The surface covered by this antibody Fv was mostly helical, mixing exposed hydrophobic side chains with charged and polar ones. It belonged to a Nif11 domain-containing protein from Spirochaetota, and the sequence used may be a single domain of that protein.

Target sequence: MNNAKDFITKIQTDSSFRISLYEYDKKNDLFDFLKESGYSFTEIELENTLNQMLTRCQYQEIGEQLETIKIWWNMLLM

Starting heavy and light chains: VH: EVQLVESGGGLVQPGGSLRLSCAASGFTFSEYGMSWVRQAPGKGLEWVANIKARRRKKYYLDSLKGRFTISRDNAKNSLYLQMNSLRAEDTAVYYCARINIELLNPLVPWGQGTLVTVSS VL: DIQMTQSPSSLSASVGDRVTITCRASQGIQMGVAWYQQKPGKAPKLLLYAASFLHSGVPSRFSGSGSGTDFTLTISSLQPEDFATYYCQQVKIYPYTFGQGTKVEIK

Predicted starting complex, target first:
């Protein structure tokens, strides 16, 4: 089972994965895809993990990337 | 270098039809959504239509639905806008642009535009 | 549909001035705003994405702020090459509407 950090890391390192995810309009459709893809985490777990990674980040470029992922997630419709 | 080149603009009579093309290069066209935006002479930017890369979902300005059709051919790296039942108010420069999904959907880059003039 | 209202519609300013352009969304769009610059006869150029992130190659005198409904583009020290029309665009909910534009003229 892949957790929220595994998911965020995949977004950071795999551009095709990232692009395919960002094409989703709704969180429910995205969570269905993630469950089928072997990911298991709640929305709260994702938010907490993003915030922890942002707090520990020492590189401006990585911090901006993580902030962009957080903004993307918050802008998705239910 | 990412490039977008529009073509197919010109003079057309009211009620006529025109098909615009946008040739893309310098990126993996099939992975990115694409957009048409128009600008009437002396006026502001007006969003016309988007087509997503995945499943080719299409979105239109409501007033243009049924008259305009956005489409793409990924094998030819080309974006299209079919414009039917043209009216004088459709006179504009038409830009194609790439939706940069990784930057949360701003339009970058833009083509140089192609002028459509609808006049008797 | 979300209406984007820019203010002012036009302004005149001197080189070195601080210029502020605002954009208001008719409903909440979080950070879903892009800002563009357009010079006469040219295609628009991306300045800012996600309300506040500077696009690559854009001078640091450009900055953006805001979330929700109220957004601001600021030019900290206006330069002669900043003569242009500026547009905001919301990118959260289709249709992805533009503001009506703000023309900036250099005195």
């Amino acid at each position: 089972m892949n957790n929220a950090k595994d998911f965020i890391t995949k977004i950071q390192t795999d551009s095709s994965f990232r692009i395919s995810l960002y094409e989703y309009d709704k969180k429910n459709d995205l969570f269905d895809f993630l469950k089928e893809s072997g990911y298991s985490f709640t929305e709260i777990e994702l938010e907490n993990t993003l915030n922890q990674m942002l707090t520990r980040c020492q590189y401006q470029e990585i911090g901006e990337q993580l902030e962009t992922i957080k903004i993307w997630w918050n802008m998705l419709l239910m | 270098e990412v490039q977008l080149v529009e073509s197919g603009g010109g003079l057309v009579q009211p009620g006529g039809s025109l098909r615009l093309s946008c040739a893309a290069s310098g990126f993996t066209f099939s992975e990115y959504g694409m957009s048409w935006v128009r600008q009437a002479p002396g006026k502001g930017l007006e969003w016309v239509a988007n087509i997503k890369a995945r499943r080719r979902k299409k979105y239109y300005l409501d007033s243009l639905k049924g008259r305009f059709t956005i489409s793409r051919d990924n094998a030819k790296n080309s974006l299209y806008l079919q414009m039917n039942s043209l009216r004088a108010e459709d006179t504009a420069v038409y830009y194609c642009a790439r939706i940069n999904i990784e930057l949360l959907n701003p339009l970058v880059p833009w083509g140089q535009g192609t002028l459509v003039t609808v006049s008797s | 549909d979300i209406q984007m209202t820019q203010s002012p519609s036009s302004l005149s300013a001197s080189v070195g001035d601080r210029v502020t352009i605002t954009c208001r969304a008719s409903q909440g769009i979080q950070m879903g705003v892009a800002w563009y610059q357009q010079k006469p006869g040219k295609a628009p150029k991306l300045l800012l994405y996600a309300a506040s992130f500077l696009h690559s190659g854009v001078p640091s005198r450009f900055s953006g702020s805001g979330s929700g409904t109220d957004f601001t583009l600021t030019i900290s020290s206006l330069q002669p090459e900043d003569f242009a029309t500026y547009y905001c665009q919301q990118v959260k909910i289709y249709p992805y509407t533009f503001g009506q534009g703000t023309k900036v003229e250099i005195k």

Residues are numbered sequentially along each chain, without an antibody numbering scheme. All structures and shifts in binding described here were predicted by computation, and none was measured.

At the start, the heavy chain covered target Ser16 to Asp25, with CDR-H3 also reaching Thr68, Ile71 and Trp72. The light chain lay over target Glu64, Ile71, Asn74 and Met75. Each variant was compared with the parent sequence, meaning the best design up to that point.

## Variant 1: the edge of CDR-H2

Changing heavy lysine 57 to tyrosine left predicted binding about the same. The lysine had only grazed target Asp25, and the tyrosine made no steady contact, so little seemed to be at stake.

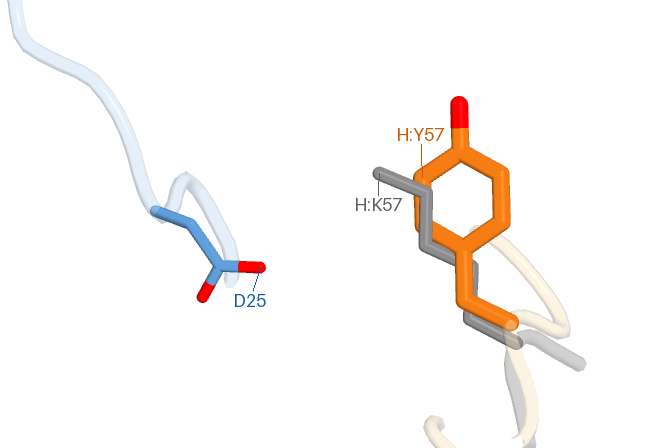
Heavy lysine 57 to tyrosine with target Asp25, showing the old side chain in gray, the new in orange and the target in blue. Only one of the repeated predictions is pictured each time, with dashes for its possible hydrogen bonds; the discussion ignores those that don't recur across predictions.

## Variant 2: three isoleucines

Heavy glutamate 31, heavy arginine 54 and light lysine 92 were all changed to isoleucine, for a predicted loss. Heavy Ile31 traded a hydrogen bond to target Ser16 for packing on Ile19. Heavy Ile54 lay against target Ser20 and Glu23 but gave up the hydrogen bond to Tyr24, while light Ile92 stayed on Met75. The lost polar bonds may have mattered, although no change was isolated.

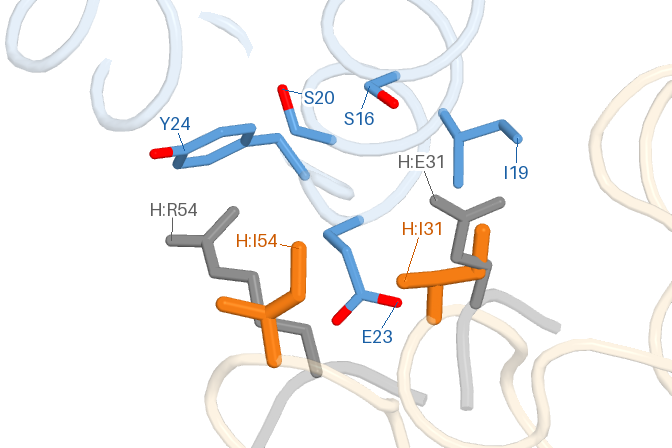
Heavy arginine 54 and glutamate 31 to isoleucine, with target Ser16, Ile19, Ser20, Glu23 and Tyr24.

## Variant 3: a ring in CDR-L3

The predicted effect of light valine 91 to tyrosine was negative. Neither residue did more than brush target Met75, and light Gln30 and Phe53 lost their packing on Met75 and Glu64, respectively. The larger ring may have displaced its neighbours without adding anything itself.

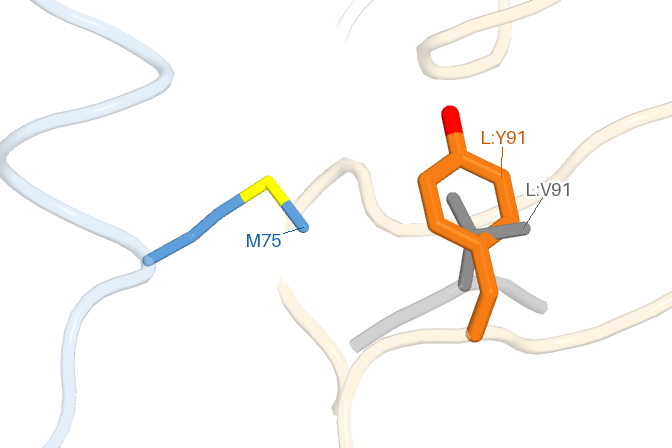
Light valine 91 to tyrosine, with target Met75.

## Variant 4: CDR-H1, CDR-H3 and CDR-L3

Heavy tyrosine 32 to aspartate, heavy isoleucine 101 to threonine and light lysine 92 to phenylalanine together made no appreciable predicted difference. Heavy Asp32 lost a faint contact with target Ile19, and the smaller Thr101 kept Tyr22 but released Ile19 and Glu23. Light Phe92 extended from target Met75 to Leu77. Opposing effects may have cancelled.

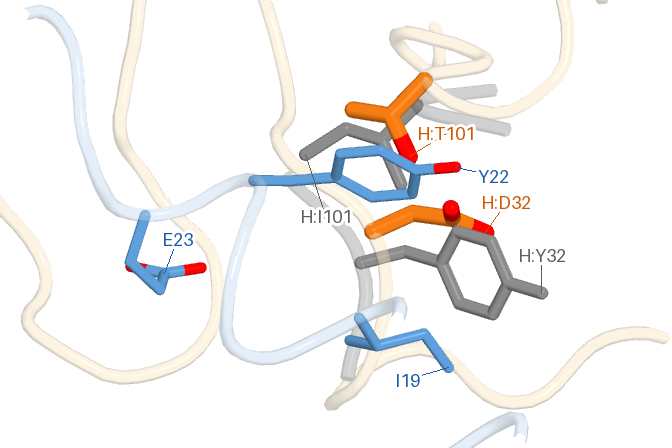
Heavy isoleucine 101 to threonine and tyrosine 32 to aspartate, with target Ile19, Tyr22 and Glu23.

## Variant 5: two glycines and a lysine

A predicted loss followed heavy glycine 33 to asparagine, light glycine 32 to valine and light lysine 92 to tryptophan. Light Val32 settled against target Met75, and Trp92 against Asn74 and Met75. Heavy Asn33 found no steady partner, however, and heavy Lys52 and Ala53 lost their hydrogen bonds to target Glu23. Added bulk at former glycines may have shifted the loops.

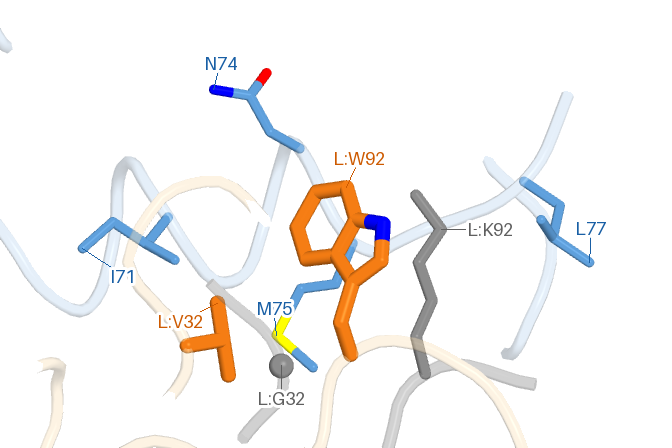
Light lysine 92 to tryptophan and glycine 32 to valine, with target Ile71, Asn74, Met75 and Leu77.

## Variant 6: light position 92 alone

On its own, light lysine 92 to phenylalanine gave a predicted gain. The lysine had rested on target Met75, whereas the ring covered Leu77 as well. An uncharged aromatic side chain plausibly suited these greasy neighbours better, and the heavy changes in variant 4 had apparently masked that benefit. This variant became the parent sequence.

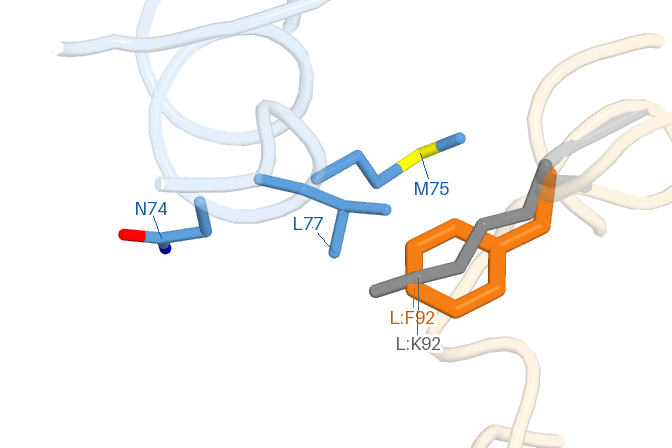
Light lysine 92 to phenylalanine, with target Asn74, Met75 and Leu77.

## Variant 7: across the heavy loops

Combining heavy glycine 33 to lysine, alanine 53 to tyrosine and isoleucine 101 to leucine produced a large predicted loss. Lys33 hydrogen-bonded to the backbone of target Tyr22, and both it and Tyr53 pressed against Glu23. Meanwhile, heavy Leu101 retained only Tyr22, heavy Glu102 left Ile19 and heavy Leu104 left Tyr22. Crowding around Glu23 may have pushed CDR-H3 out of place.

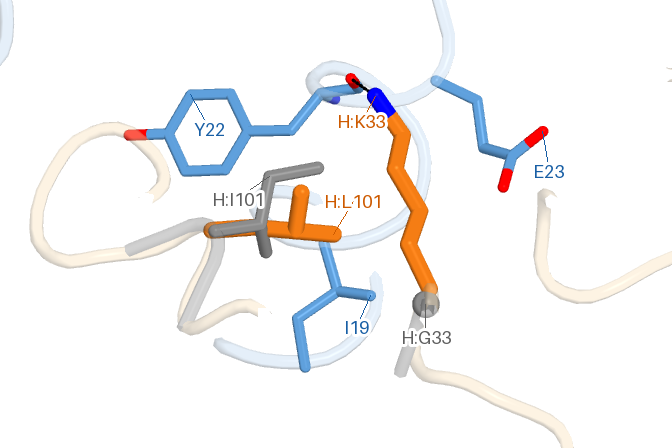
Heavy isoleucine 101 to leucine and glycine 33 to lysine, with target Ile19, Tyr22 and Glu23.

## Variant 8: two prolines and a valine

For heavy alanine 53 to proline, glutamate 102 to proline and leucine 104 to valine, the predicted effect was negative. Proline has no amide hydrogen to donate, and position 53 lost its backbone hydrogen bond to target Glu23. Pro102 gave up the salt bridge with target Arg18, while Val104 kept Thr68 and Ile71 but not Tyr22 or Trp72. The missing polar links offered a likely, though unproven, explanation.

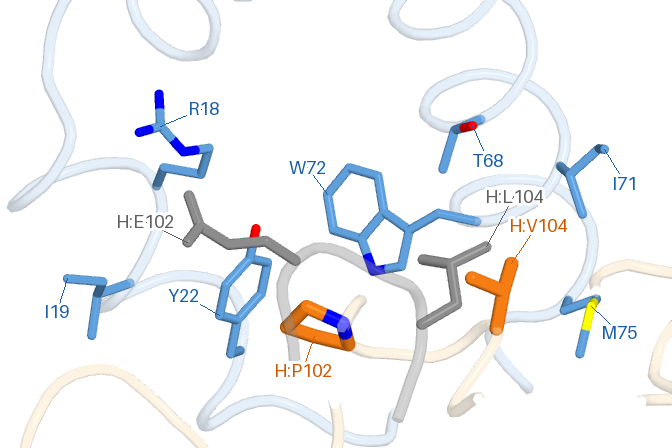
Heavy leucine 104 to valine and glutamate 102 to proline, with target Arg18, Ile19, Tyr22, Thr68, Ile71, Trp72 and Met75.

## Variant 9: CDR-H2 and CDR-L2

Heavy arginine 55 to phenylalanine, heavy tyrosine 59 to arginine and light alanine 50 to tyrosine brought a large predicted loss. Previously, heavy Tyr59 had hydrogen-bonded to target Asp25, while heavy Arg55 and light Ala50 had skimmed Tyr24 and Ile71, respectively. The new complex could not be modelled reliably, so its contacts could not explain the result.

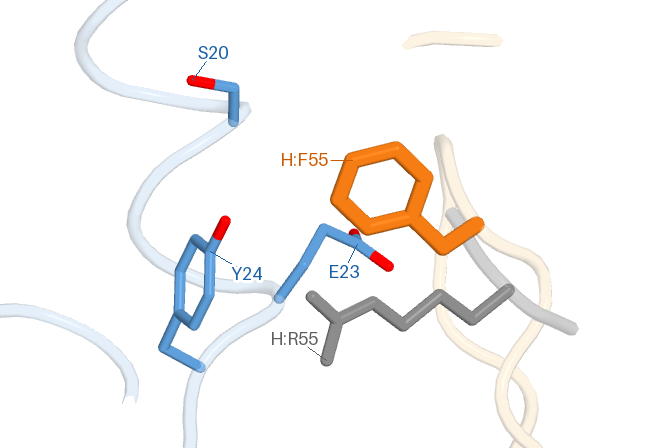
Heavy arginine 55 to phenylalanine, with target Ser20, Glu23 and Tyr24.

## Variant 10: a shorter acid

Predicted binding held level when heavy glutamate 31 was changed to aspartate. In the current parent sequence, the glutamate made only glancing contact with target Ser16 and Ile19. The aspartate sat against Ile19 with the same charge, suggesting that either length was tolerated.

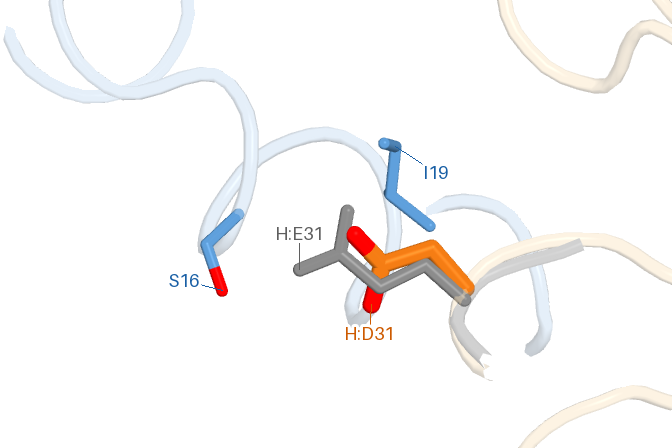
Heavy glutamate 31 to aspartate, with target Ser16 and Ile19.

## Variant 11: CDR-H2, CDR-H3 and CDR-L2

With heavy arginine 54 to leucine, heavy leucine 104 to valine and light histidine 55 to tyrosine, the predicted effect was positive. Heavy Leu54 gave up a hydrogen bond to target Ser20 but spread across Ile19, Ser20 and Glu23, keeping its backbone bond to Glu23. Heavy Val104 exchanged target Tyr22 and Trp72 for Met75, and light position 55 had no steady contact either way.

Better hydrophobic fit may have helped, though Val104 and a hydrophobic residue at heavy 54 had each appeared in losing combinations. All three changes entered the parent sequence.

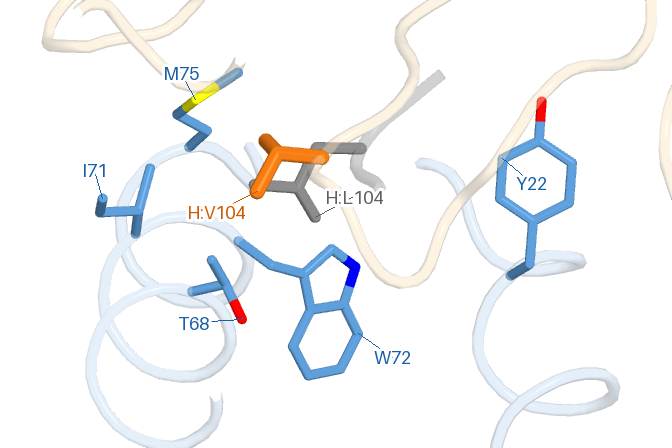
Heavy leucine 104 to valine, with target Tyr22, Thr68, Ile71, Trp72 and Met75.

## Variant 12: a shorter amide

Changing light glutamine 30 to asparagine led to a predicted loss. Both lay against target Met75, but only glutamine hydrogen-bonded to the backbone of Asn74. Asparagine, one carbon shorter, probably could not reach, and a new contact between heavy Val104 and target Trp72 did not compensate.

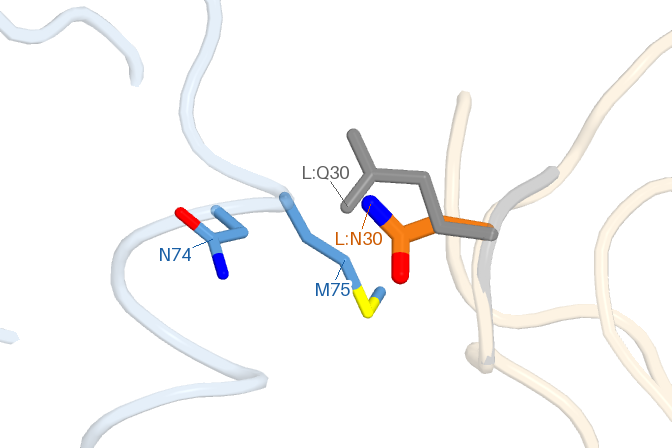
Light glutamine 30 to asparagine, with target Asn74 and Met75.

## Variant 13: heavy positions 33, 56 and 101

Heavy glycine 33 to alanine, arginine 56 to glutamine and isoleucine 101 to glutamate yielded a predicted gain. Position 33 still had no steady contact, 56 still grazed target Glu23, and 101 still rested on Tyr22, now joined by heavy Glu102. These small differences did not explain the result, although less positive charge near the acidic target may have contributed. All three changes were carried into the parent sequence.

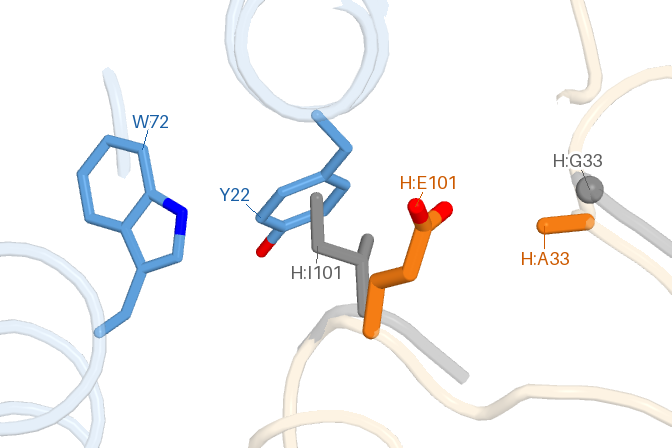
Heavy isoleucine 101 to glutamate and glycine 33 to alanine, with target Tyr22 and Trp72.

## Variant 14: around CDR-L2

A large predicted loss came with light glycine 32 to arginine, tyrosine 49 to lysine and phenylalanine 53 to leucine. Phe53 had spanned target Glu64, Glu67 and Ile71, whereas Leu53 hardly reached Ile71. At framework position 49, faint contacts with Glu64 and Thr68 vanished. Arg32 hydrogen-bonded to the backbone of target Met75, but heavy Lys57 lost a salt bridge with Asp25. Removing the aromatic cover was one plausible cause.

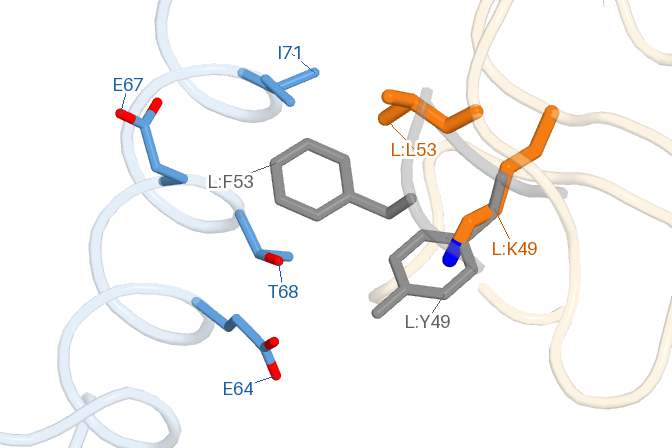
Light phenylalanine 53 to leucine and tyrosine 49 to lysine, with target Glu64, Glu67, Thr68 and Ile71.

## Variant 15: a ring in CDR-H3

The predicted effect was negative for heavy valine 104 to phenylalanine. The ring kept target Thr68 and Ile71 and reached Trp72 in place of Met75. Farther away, heavy Leu54 came off target Ile19 and the salt bridge from heavy Lys57 to Asp25 broke, suggesting that the extra bulk altered how the antibody sat.

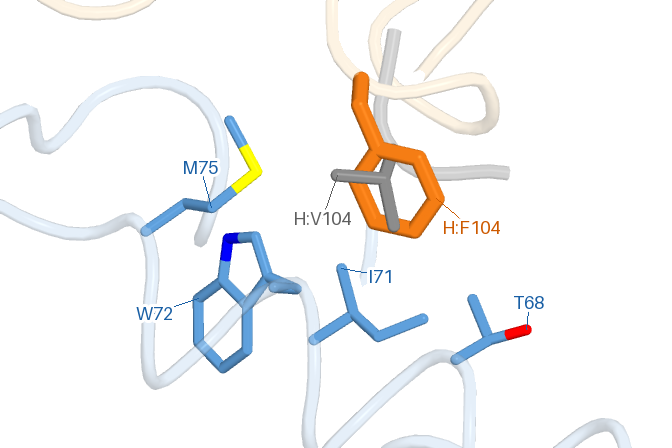
Heavy valine 104 to phenylalanine, with target Thr68, Ile71, Trp72 and Met75.

## Variant 16: one more carbon

Heavy valine 104 to isoleucine was neutral in the prediction. Isoleucine kept the valine's contacts and added target Trp72, but heavy Glu102 lost packing on Arg18 and Tyr22, and light Gln30 on Asn74. The site seemed to accept the extra carbon without profiting from it, and valine was retained.

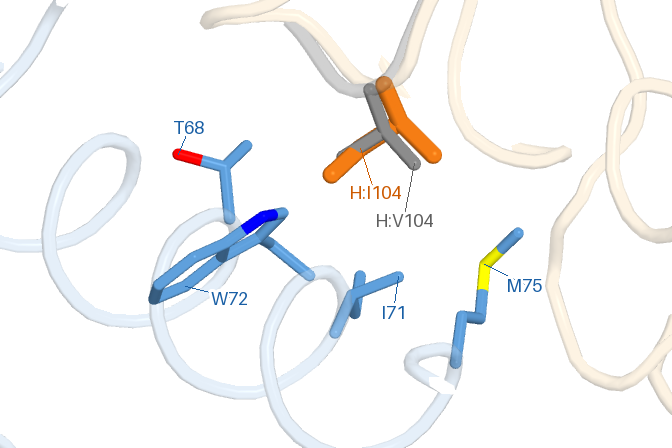
Heavy valine 104 to isoleucine, with target Thr68, Ile71, Trp72 and Met75.

## Variant 17: heavy positions 54, 101 and 104

Restoring three starting residues, through heavy leucine 54 to arginine, glutamate 101 to isoleucine and valine 104 to leucine, caused a large predicted loss. Arg54 held target Glu23 but not Ile19 or Ser20, Ile101 stayed on Tyr22, and Leu104 swapped Met75 for Trp72. This supported Leu54, Glu101 and Val104 as a group, without separating their contributions.

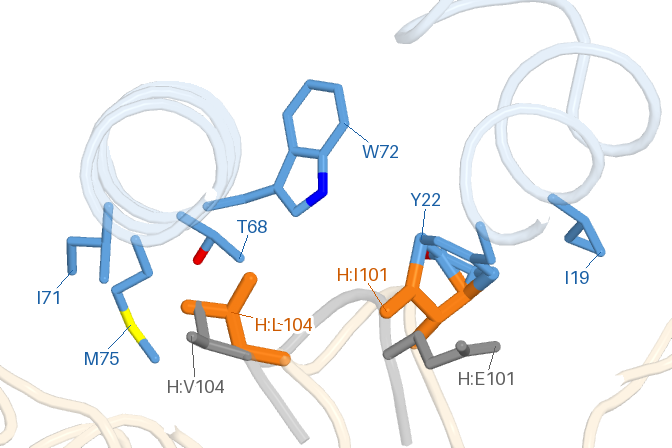
Heavy valine 104 to leucine and glutamate 101 to isoleucine, with target Ile19, Tyr22, Thr68, Ile71, Trp72 and Met75.

## The resulting design

Variant 13 was the best overall, with a confidently modelled interface and a large predicted gain over the start. It carried heavy Ala33, Leu54, Gln56, Glu101 and Val104, with light Tyr55 and Phe92.

Final heavy and light chains: VH: EVQLVESGGGLVQPGGSLRLSCAASGFTFSEYAMSWVRQAPGKGLEWVANIKALRQKKYYLDSLKGRFTISRDNAKNSLYLQMNSLRAEDTAVYYCARINEELVNPLVPWGQGTLVTVSS VL: DIQMTQSPSSLSASVGDRVTITCRASQGIQMGVAWYQQKPGKAPKLLLYAASFLYSGVPSRFSGSGSGTDFTLTISSLQPEDFATYYCQQVFIYPYTFGQGTKVEIK

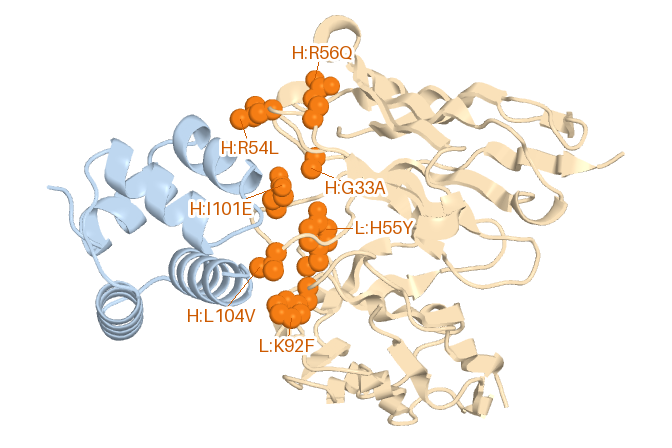
The final complex, with the target in pale blue, the antibody in pale orange and side chains that differ from the start as orange spheres.

## What this target wanted

The predictions favored hydrophobic cover on the target's later stretch: phenylalanine at light 92 over Met75 and Leu77, and valine or isoleucine at heavy 104 against Thr68 and Ile71. Light 30 did better with glutamine, long enough to reach the Asn74 backbone. Light Met31 and Phe53 also covered Ile71, though neither was tested alone.

On the earlier stretch, the favored design placed heavy Leu54 over target Ile19 and Ser20, and heavy Glu101 against Tyr22, a pairing supported only by combined changes. Polar links surrounded them, from heavy Glu102 to target Arg18, heavy Lys52, Lys57 and Tyr59 to Asp25, and the backbone of heavy 53 to 55 to Glu23.

The predictions disfavored tyrosine at light 91, phenylalanine at heavy 104 and a shortened amide at light 30. Less certainly, they argued against prolines at heavy 53 and 102, side chains larger than alanine at heavy 33 or light 32, and removing the rings at light 49 and 53. A new contact often failed to pay when existing ones were lost elsewhere.